# Redesigning a minibinder against an IclR family regulator

Our target is a protein from Actinomycetes with an IclR family transcriptional regulator domain: PQTLVTDVGVRLPAHLTATGRAILAHLSRPHVRALFPGPAAFPMRTDRGPAGPAQLRQLLRAETERGWAVEDGYVTAGFATVADAVFDHGGHPIAAVGVTLRHHCPDDAIECGQTWPQLAGRVKVTAAALTAALHGRRGGS

We start from this 73-residue minibinder: KKKKRYKIKVVKPKKALKNLSLSPDEIVQIDVFDPDTGYVEIQLPLTFEELEALLEEAEEAEEFLEEILEEEQ

Predicted complex (target, then binder):
């Protein structure tokens, strides 16, 4: 079976992760461009996920509008993550809360993940509580 | 004092964390962002119940977050 990528200390590219994109959605455009300037900055782990700046921008727009981030099989086939960002006192996104679950639908995640909006709601409440515990403030969302 | 870098520490087990159970279907995690590289680092997998317990104690939540976050001088 696939190894689940949830061990402490594991580092993953932000463009592939729901937690990473929840954070990227709140960074300035110049900052995102500096981190992800072209295809060479988009390492892939599966056959899914944004492979270039235009695809990343599309995802970030959708995630900003929706208010939470999701990925399905971008990091590890058969697993999906829903996430939202945590902010520090200066309004900077510094961390994110994510929930990862096994996904075994035959189709892409959104249609099959009917419980994801409820899960996203729990994730958002948790992220807001962590932001409040840091005396932080959510920037721009 | 000048800029923050965030780094995780292993949080000492509390009673609420004693029965940490990680299901492949239900893993809660806190990931810390590295603004210089564009990577996230997985910091601590928890159940929802464990995370909620930490958040119910605002001072404990702040201490927990400070332990997974550190400032560089």
């Amino acid at each position: 079976p696939q190894t689940l990528v949830t061990d402490v200390g594991v580092r993953l590219p932000a463009h592939l992760t729901a937690t990473g994109r929840a954070i990227l959605a709140h960074l300035s455009r110049p900052h995102v461009r500096a981190l992800f300037p072209g295809p060479a900055a988009f390492p892939m782990r599966t056959d899914r996920g944004p492979a270039g700046p235009a695809q990343l921008r599309q995802l970030l727009r959708a995630e900003t509008e929706r208010g939470w981030a999701v990925e399905d099989g971008y990091v590890t086939a058969g697993f999906a993550t829903v996430a939202d960002a945590v902010f520090d006192h200066g309004g900077h996104p510094i961390a994110a809360v994510g929930v990862t679950l096994r996904h075994h639908c035959p189709d892409d995640a959104i249609e099959c993940g009917q419980t994801w909006p409820q899960l996203a709601g729990r994730v958002k409440v948790t992220a807001a509580a962590l932001t409040a515990a840091l005396h932080g403030r959510r920037g721009g969302s | 004092k000048k800029k923050k870098r965030y780094k995780i520490k292993v949080v000492k087990p509390k009673k609420a964390l004693k029965n940490l159970s990680l299901s492949p279907d239900e893993i809660v995690q806190i990931d810390v962002f590295d603004p210089d590289t564009g990577y996230v680092e997985i910091q601590l997998p928890l159940t929802f119940e464990e995370l909620e317990a930490l958040l119910e104690e605002a001072e404990e939540a702040e201490e927990f977050l400070e332990e997974i976050l550190e400032e560089e001088q």

The structures and binding outcomes we will see are all computed predictions, not measurements.

Let's look at the site. The binder lays two strands against the target. The first pairs, backbone to backbone, with the target's I94 to T100, and the second with its G9 to A14. On one side, the target offers a hydrophobic patch made of I23, L24 and L27. On the other, the binder's helices meet a target helix running from L119 to L134. At each step, we make a few changes to the best design so far and compare the two.

## The two strands and their neighbours

We begin with F33N, E41K and L44F, and this variant is predicted to be a far weaker binder. The binder's F33 lies against the target's I23, L24 and L27, its E41 against G9 and R11, and its L44 just grazes V8. The variant cannot be placed reliably, so we have no new contacts to read. Plausibly, asparagine covers the hydrophobic patch poorly and lysine is unwelcome beside an arginine. We keep the starting design.

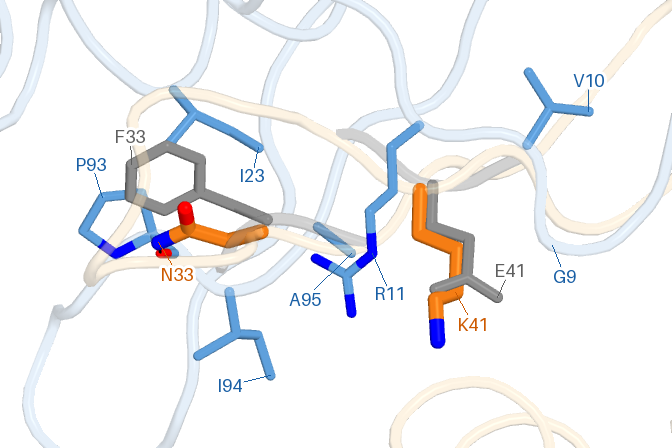
F33N and E41K near the target's G9, R11, I23 and I94, with old side chains gray, new ones orange and target residues blue. Throughout, dashed lines are the polar contacts of just the one model drawn; the text goes by what most predictions agree on, which may be fewer bonds.

With Y39E and L69F, the binder appears in the model to hold the target about as tightly. In its second strand, glutamate gives up tyrosine's contact with the target's P13 but forms a salt bridge with R11. In its third helix, phenylalanine keeps leucine's contact with the target's L134 and also reaches I94 and A95. These new contacts bring no clear gain, and neither change is kept.

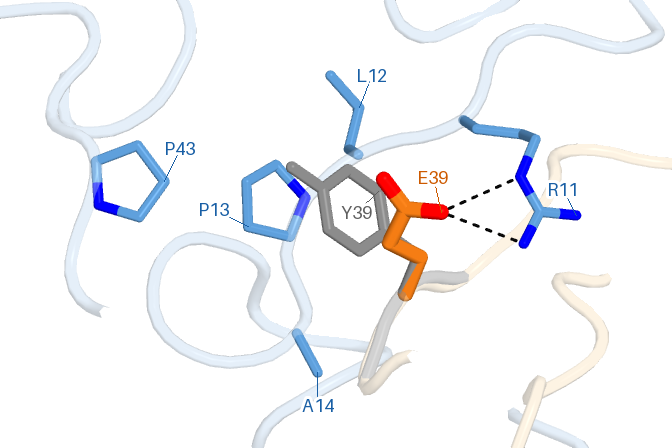
Y39E beside the target's R11, L12 and P13.

Next, V32I, G38M, V40I and L69W together reduce predicted binding. Before the changes, the binder's V32 skims the target's I94 and A95, G38 makes a backbone hydrogen bond with A14, V40 rests on L12 and T17, and L69 meets L134. Every replacement is larger, so crowding is a reasonable guess, but without a dependable structure we cannot say where. We drop all four.

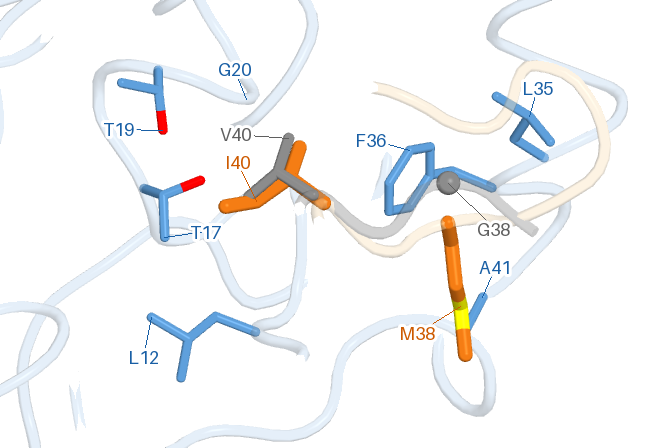
V40I and G38M among the target's L12, T17, L35 and F36.

With P24E, Y39E and F48Y applied, predicted binding is roughly maintained. The binder's loop at position 24 loses its contacts with the target's F79 and R102, while E39 again pairs with R11. In the binder's second helix, Y48 lets go of the target's L119 but hydrogen bonds to T126 and the backbone of R122. Gains and losses may cancel, and we stay with the starting design.

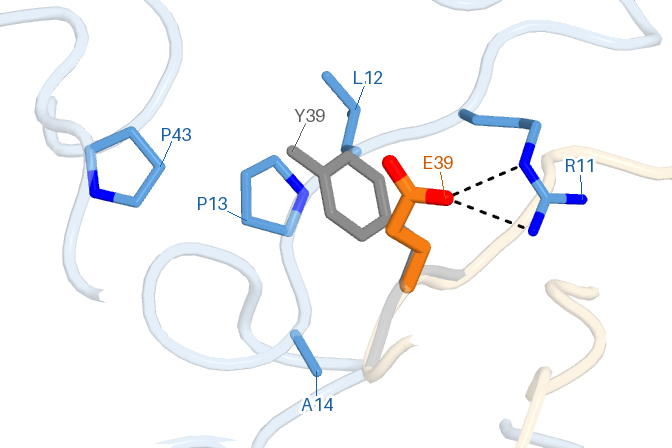
Y39E with the target's R11, L12 and P13.

The variant carrying I30T, Y39M and E62L is a weaker binder in the prediction, and we set it aside. The binder's I30 touches the target's L130, Y39 lies along R11 to P13, and E62 sits at the fringe near A133 and H135. No trustworthy complex emerges. Putting polar threonine against a leucine could be costly, though this step cannot separate that from the other changes.

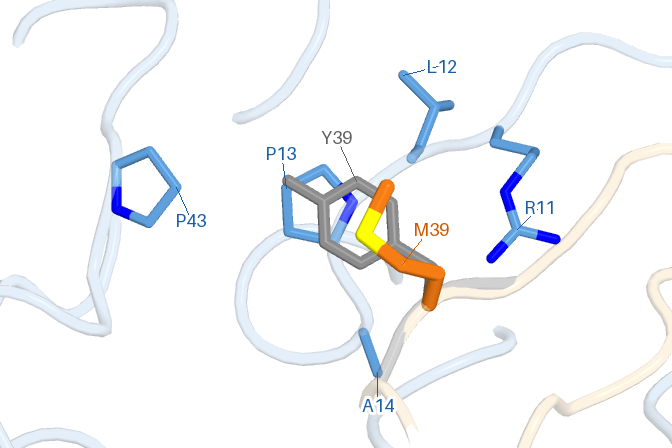
Y39M next to the target's R11, L12 and P13.

With F33L, G38A and F48W, the modelled binder appears to bind just about as tightly. Its L33 reaches only the target's I23, but A38, close by, adds contacts with L35 and F36 while keeping the bond to A14. Its W48 trades the target's L119 for V123. So a smaller hydrophobic residue seems acceptable at position 33, at least in this company. We carry none of these forward.

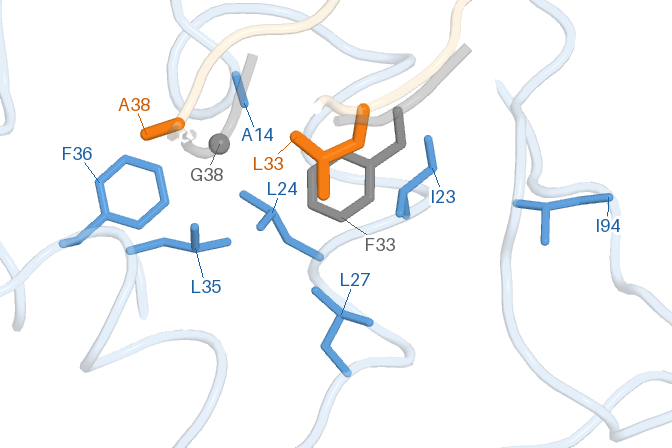
F33L and G38A near the target's A14, I23, L24, L27, L35 and F36.

Now D31P and P45S, which leave predicted binding essentially unaltered. In the binder's first strand, proline loses aspartate's hydrogen bond to the target's T19, yet still touches it and keeps the backbone bond to A96. Position 45 goes from brushing the target's T6 and V8 to making no lasting contact. The hydrogen bond to T19 looks dispensable here, and the starting design stays.

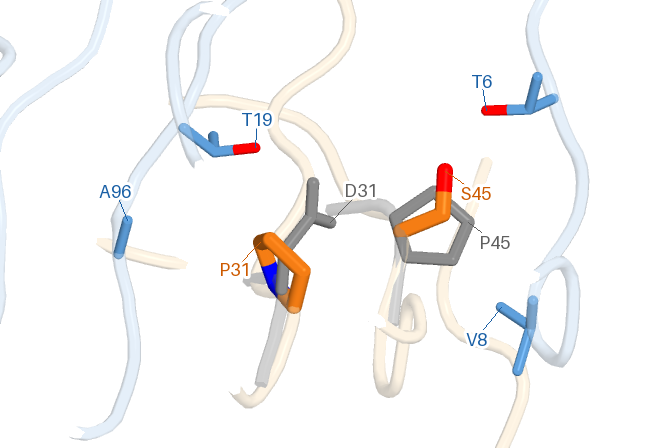
D31P and P45S with the target's T6, V8, T19 and A96.

With I8V, D31P, P35K and F48Y applied, binding is predicted to fall. The binder's I8 has no regular partner, D31 bonds to the target's T19, the backbone of P35 bonds to H31, and F48 meets V99, L119 and R122. We have seen D31P and F48Y in neutral steps, so the cause may be the other changes or the combination. The placement is too uncertain to tell us, and we discard the set.

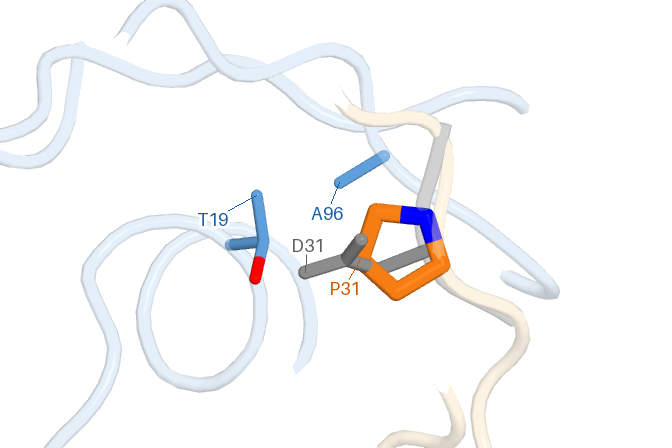
D31P beside the target's T19 and A96.

## The hydrophobic patch and the strand along R11

The variant with F33K and I42D is predicted to be a far weaker binder. Both changes put a charge where a hydrophobic side chain meets the target: the binder's F33 at I23, L24 and L27, and its I42 at T6, D7 and V10. Burying a charge costs it its surrounding water, and the new aspartate might also repel the target's D7. That is inference, since no convincing complex forms. Neither change stays.

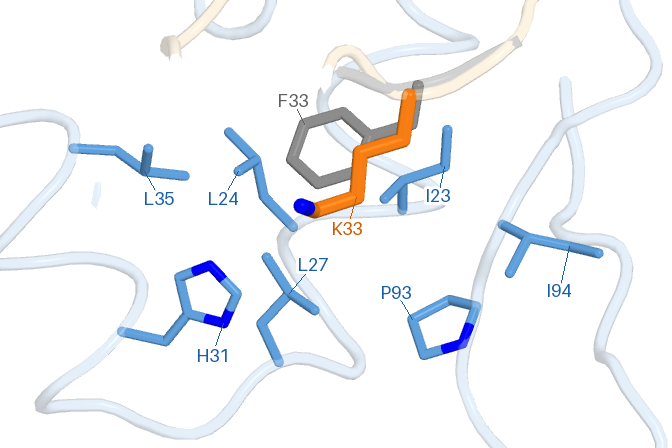
F33K facing the target's I23, L24 and L27.

With E41W and E62N, the binder appears to bind less tightly in the model, so we leave both behind. Its W41 touches the target's G9 and R11, just as glutamate does, and N62 remains peripheral near A133. The neighbouring I42 loses its packing against the target's V10. Perhaps the bulky ring disturbs the strand, but the contacts do not explain the loss well.

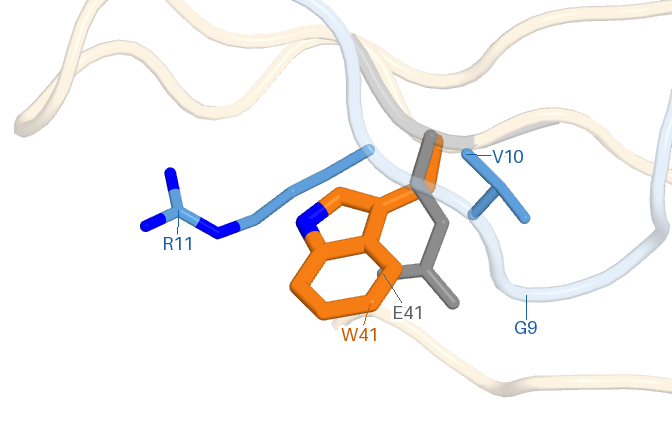
E41W alongside the target's G9, V10 and R11.

In this binder, E26D with F33N reduces predicted binding. The binder's E26 is a loop residue only lightly touching the target's T100 and L101, whereas F33 covers the hydrophobic patch. Again we get no reliable arrangement. Asparagine at position 33 has now appeared in two weakened variants, which makes it the likelier cause. We keep neither change.

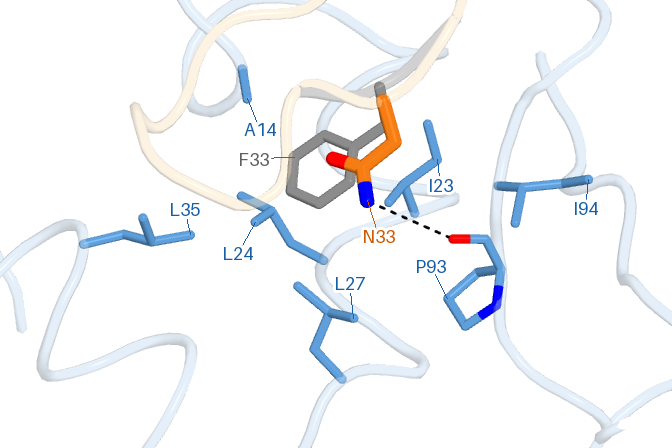
F33N near the target's I23, L24, L27 and I94.

With F33E, E41Q, F48W and L69A applied, predicted binding is reduced, and the model cannot settle on a complex. The binder loses its charge beside the target's R11, gains bulk near V99 and shortens the side chain facing L134. Notice, though, that every polar or charged replacement for its F33 has come with a loss, while leucine has not. The patch probably needs a nonpolar partner. We still hold the starting design.

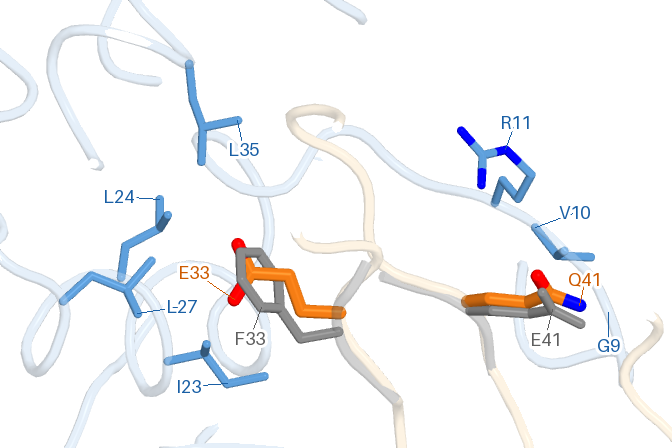
F33E and E41Q with the target's G9, R11, I23, L24 and L27.

## Around T6, R11 and the target's long helix

The next variant carries Q29I, Q43K, P45S and L69F, and it is predicted to be a far stronger binder. In the first strand, I29 keeps glutamine's backbone pairing with the target's G98 and adds contacts with T6 and T19. The binder's S45 hydrogen bonds to the backbone of the target's T6, F69 spreads across I94, A95 and L134, and K43 stays marginal near V8.

A branched hydrophobic residue suits a strand and can nestle against threonine methyl groups. Since P45S and L69F have each appeared in neutral steps, Q29I is a tempting explanation, but nothing isolates it. All four changes go forward as the best design so far.

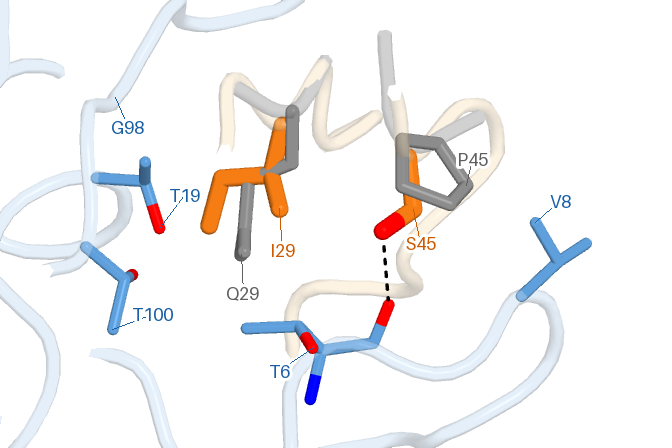
Q29I and P45S among the target's T6, V8, T19 and G98.

On that new background, with D31P, P35K and Y39E, the binder appears to bind about as tightly in the model. Its P31 again loses the hydrogen bond to the target's T19. Its K35 keeps the bond to H31, which makes sense for a bond made by the backbone, and E39 exchanges the P13 contact for a salt bridge with R11. We keep none of them.

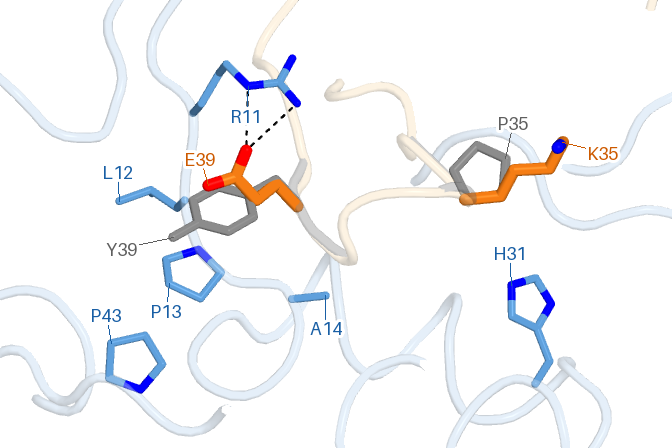
Y39E and P35K near the target's R11, L12, P13 and H31.

Together, E26Q and I29V do not appreciably alter predicted binding. The binder's position 26, which now touches the target's V99, does so with either side chain. Its V29 keeps the target's T6 and G98 but falls short of T19. So reaching T19 from here seems unnecessary, and either branched residue may serve. We stay with E26 and I29.

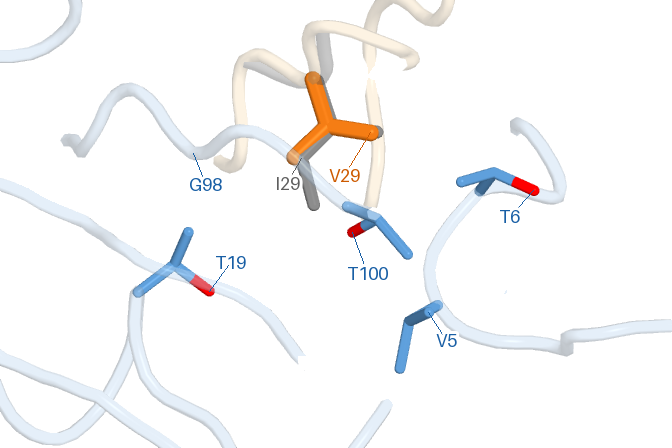
I29V with the target's T6, T19 and G98.

With V10I and D34E applied, binding is expected to hold about steady. The binder's position 10, in its first helix, barely reaches the target's A133 either way. Its D34 has only a slight contact with the target's R11 in this background, and the longer glutamate makes a salt bridge. Exposed charge pairs compete with water, which may be why we see no gain. Neither change is adopted.

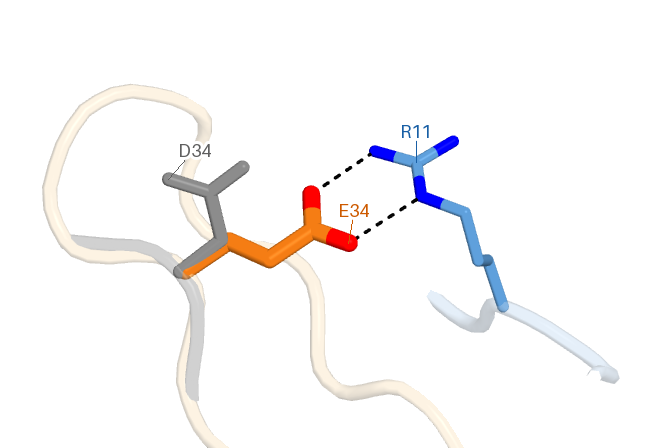
D34E beside the target's R11.

The variant with L17R, L22A, E41I and L51I is predicted to be about equally effective. The binder's R17 loses a faint contact with the target's V125 and T126, A22 pulls back from R122, and I51 sits more firmly on T126. Its I41 meets the target's G9 and R11 as glutamate does, so a negative charge there does not look essential. The best design so far stands.

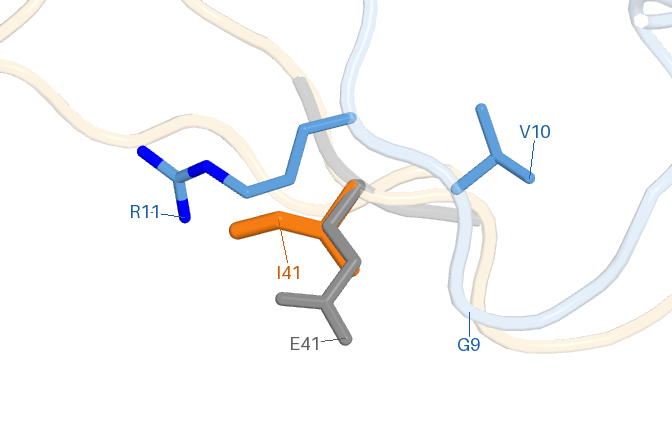
E41I along the target's G9, V10 and R11.

With Y39E and F48A, the binder appears to bind more tightly in the model, and we keep both. Its E39 makes the familiar salt bridge with the target's R11, while A48 gives up phenylalanine's contact with V99. Elsewhere, the binder's Y6 loses its contacts, and its V10 and V11 engage the target's A133, with V11 also reaching H135. Because Y39E has so far come in neutral steps, removing the ring at position 48 may be what lets the binder resettle, though it is never tested alone.

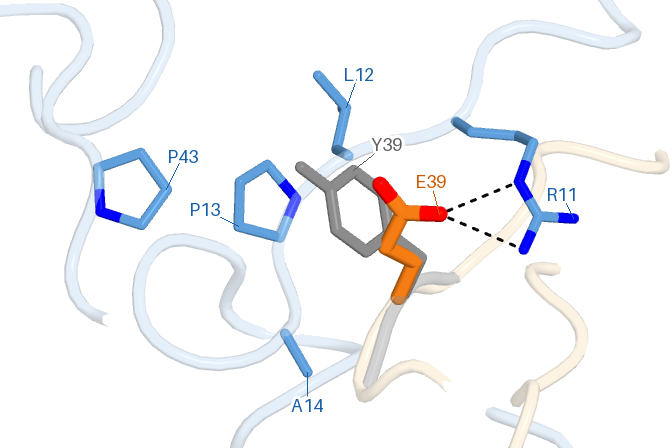
Y39E against the target's R11, L12 and P13.

From there, E26D, D34Y and E39M boost predicted binding, and all three are kept. Each removes a salt bridge: the binder's position 26 with the target's R122, and positions 34 and 39 with R11. Instead, Y34 and M39 lie against R11, and M39 also meets L12 and P13. Arginine has a hydrocarbon stem and a flat head, both good surfaces for such side chains.

Meanwhile, the binder's A16 and L17 settle on the target's T126 as V10 and V11 let go, so the gain could arise there too. Both D26 and M39 appeared earlier in weakened variants, a reminder that a shared outcome says little about any one change.

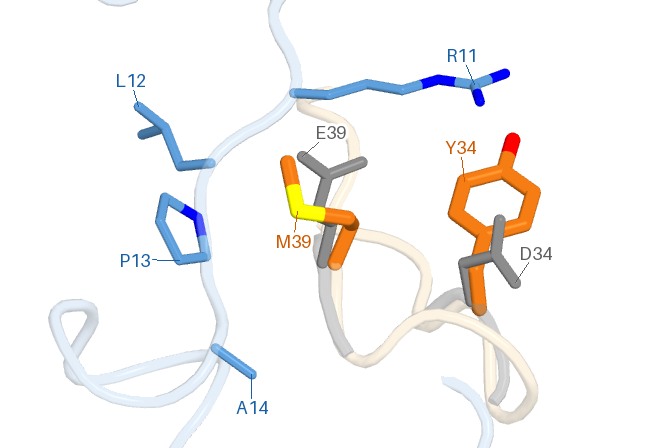
E39M and D34Y with the target's R11, L12, P13 and A14.

## What this target wants

That brings us to the best design overall: KKKKRYKIKVVKPKKALKNLSLSPDDIVIIDVFYPDTGMVEIKLSLTAEELEALLEEAEEAEEFLEEIFEEEQ

It carries E26D, Q29I, D34Y, Y39M, Q43K, P45S, F48A and L69F. It is predicted to bind far better than the starting design, and its interface is modelled with confidence.

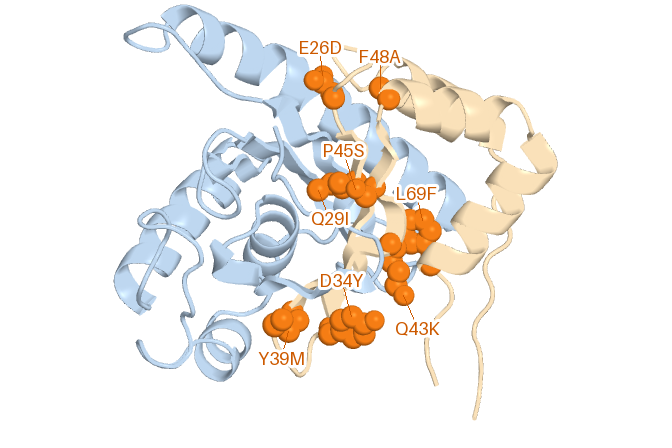
The whole final complex, with the target pale blue, the binder pale orange and side chains that differ from the start as orange spheres.

The predictions favor a binder built on two paired strands. Its positions 27, 29, 31 and 33 bond to the backbone of the target's T100, G98, A96 and I94, and its positions 38, 40 and 42 to the stretch from A14 back to G9.

On that frame, they favor a hydrophobic residue at binder position 33, facing the target's I23, L24 and L27, and isoleucine or valine at 29, over G98. The best design keeps hydrophobic side chains at 30, 40 and 42, with small residues at 38 and 48. It uses serine at 45 to hydrogen bond with the target's T6, and phenylalanine at 69 against A95 and L134. Its A16, L17, L20 and L22 supply nonpolar cover along the target's helix from Q118 to T126.

Around the target's R11, the favored design packs tyrosine at binder position 34 and methionine at 39, with E41 providing a salt bridge. Adding charge pairs there is no dependable route to better predicted binding.

Above all, the predictions argue against polar or charged residues at binder position 33. More tentatively, since these changes never come alone, they discourage aspartate at 42, threonine at 30, lysine or tryptophan at 41, and enlarging several strand residues at once.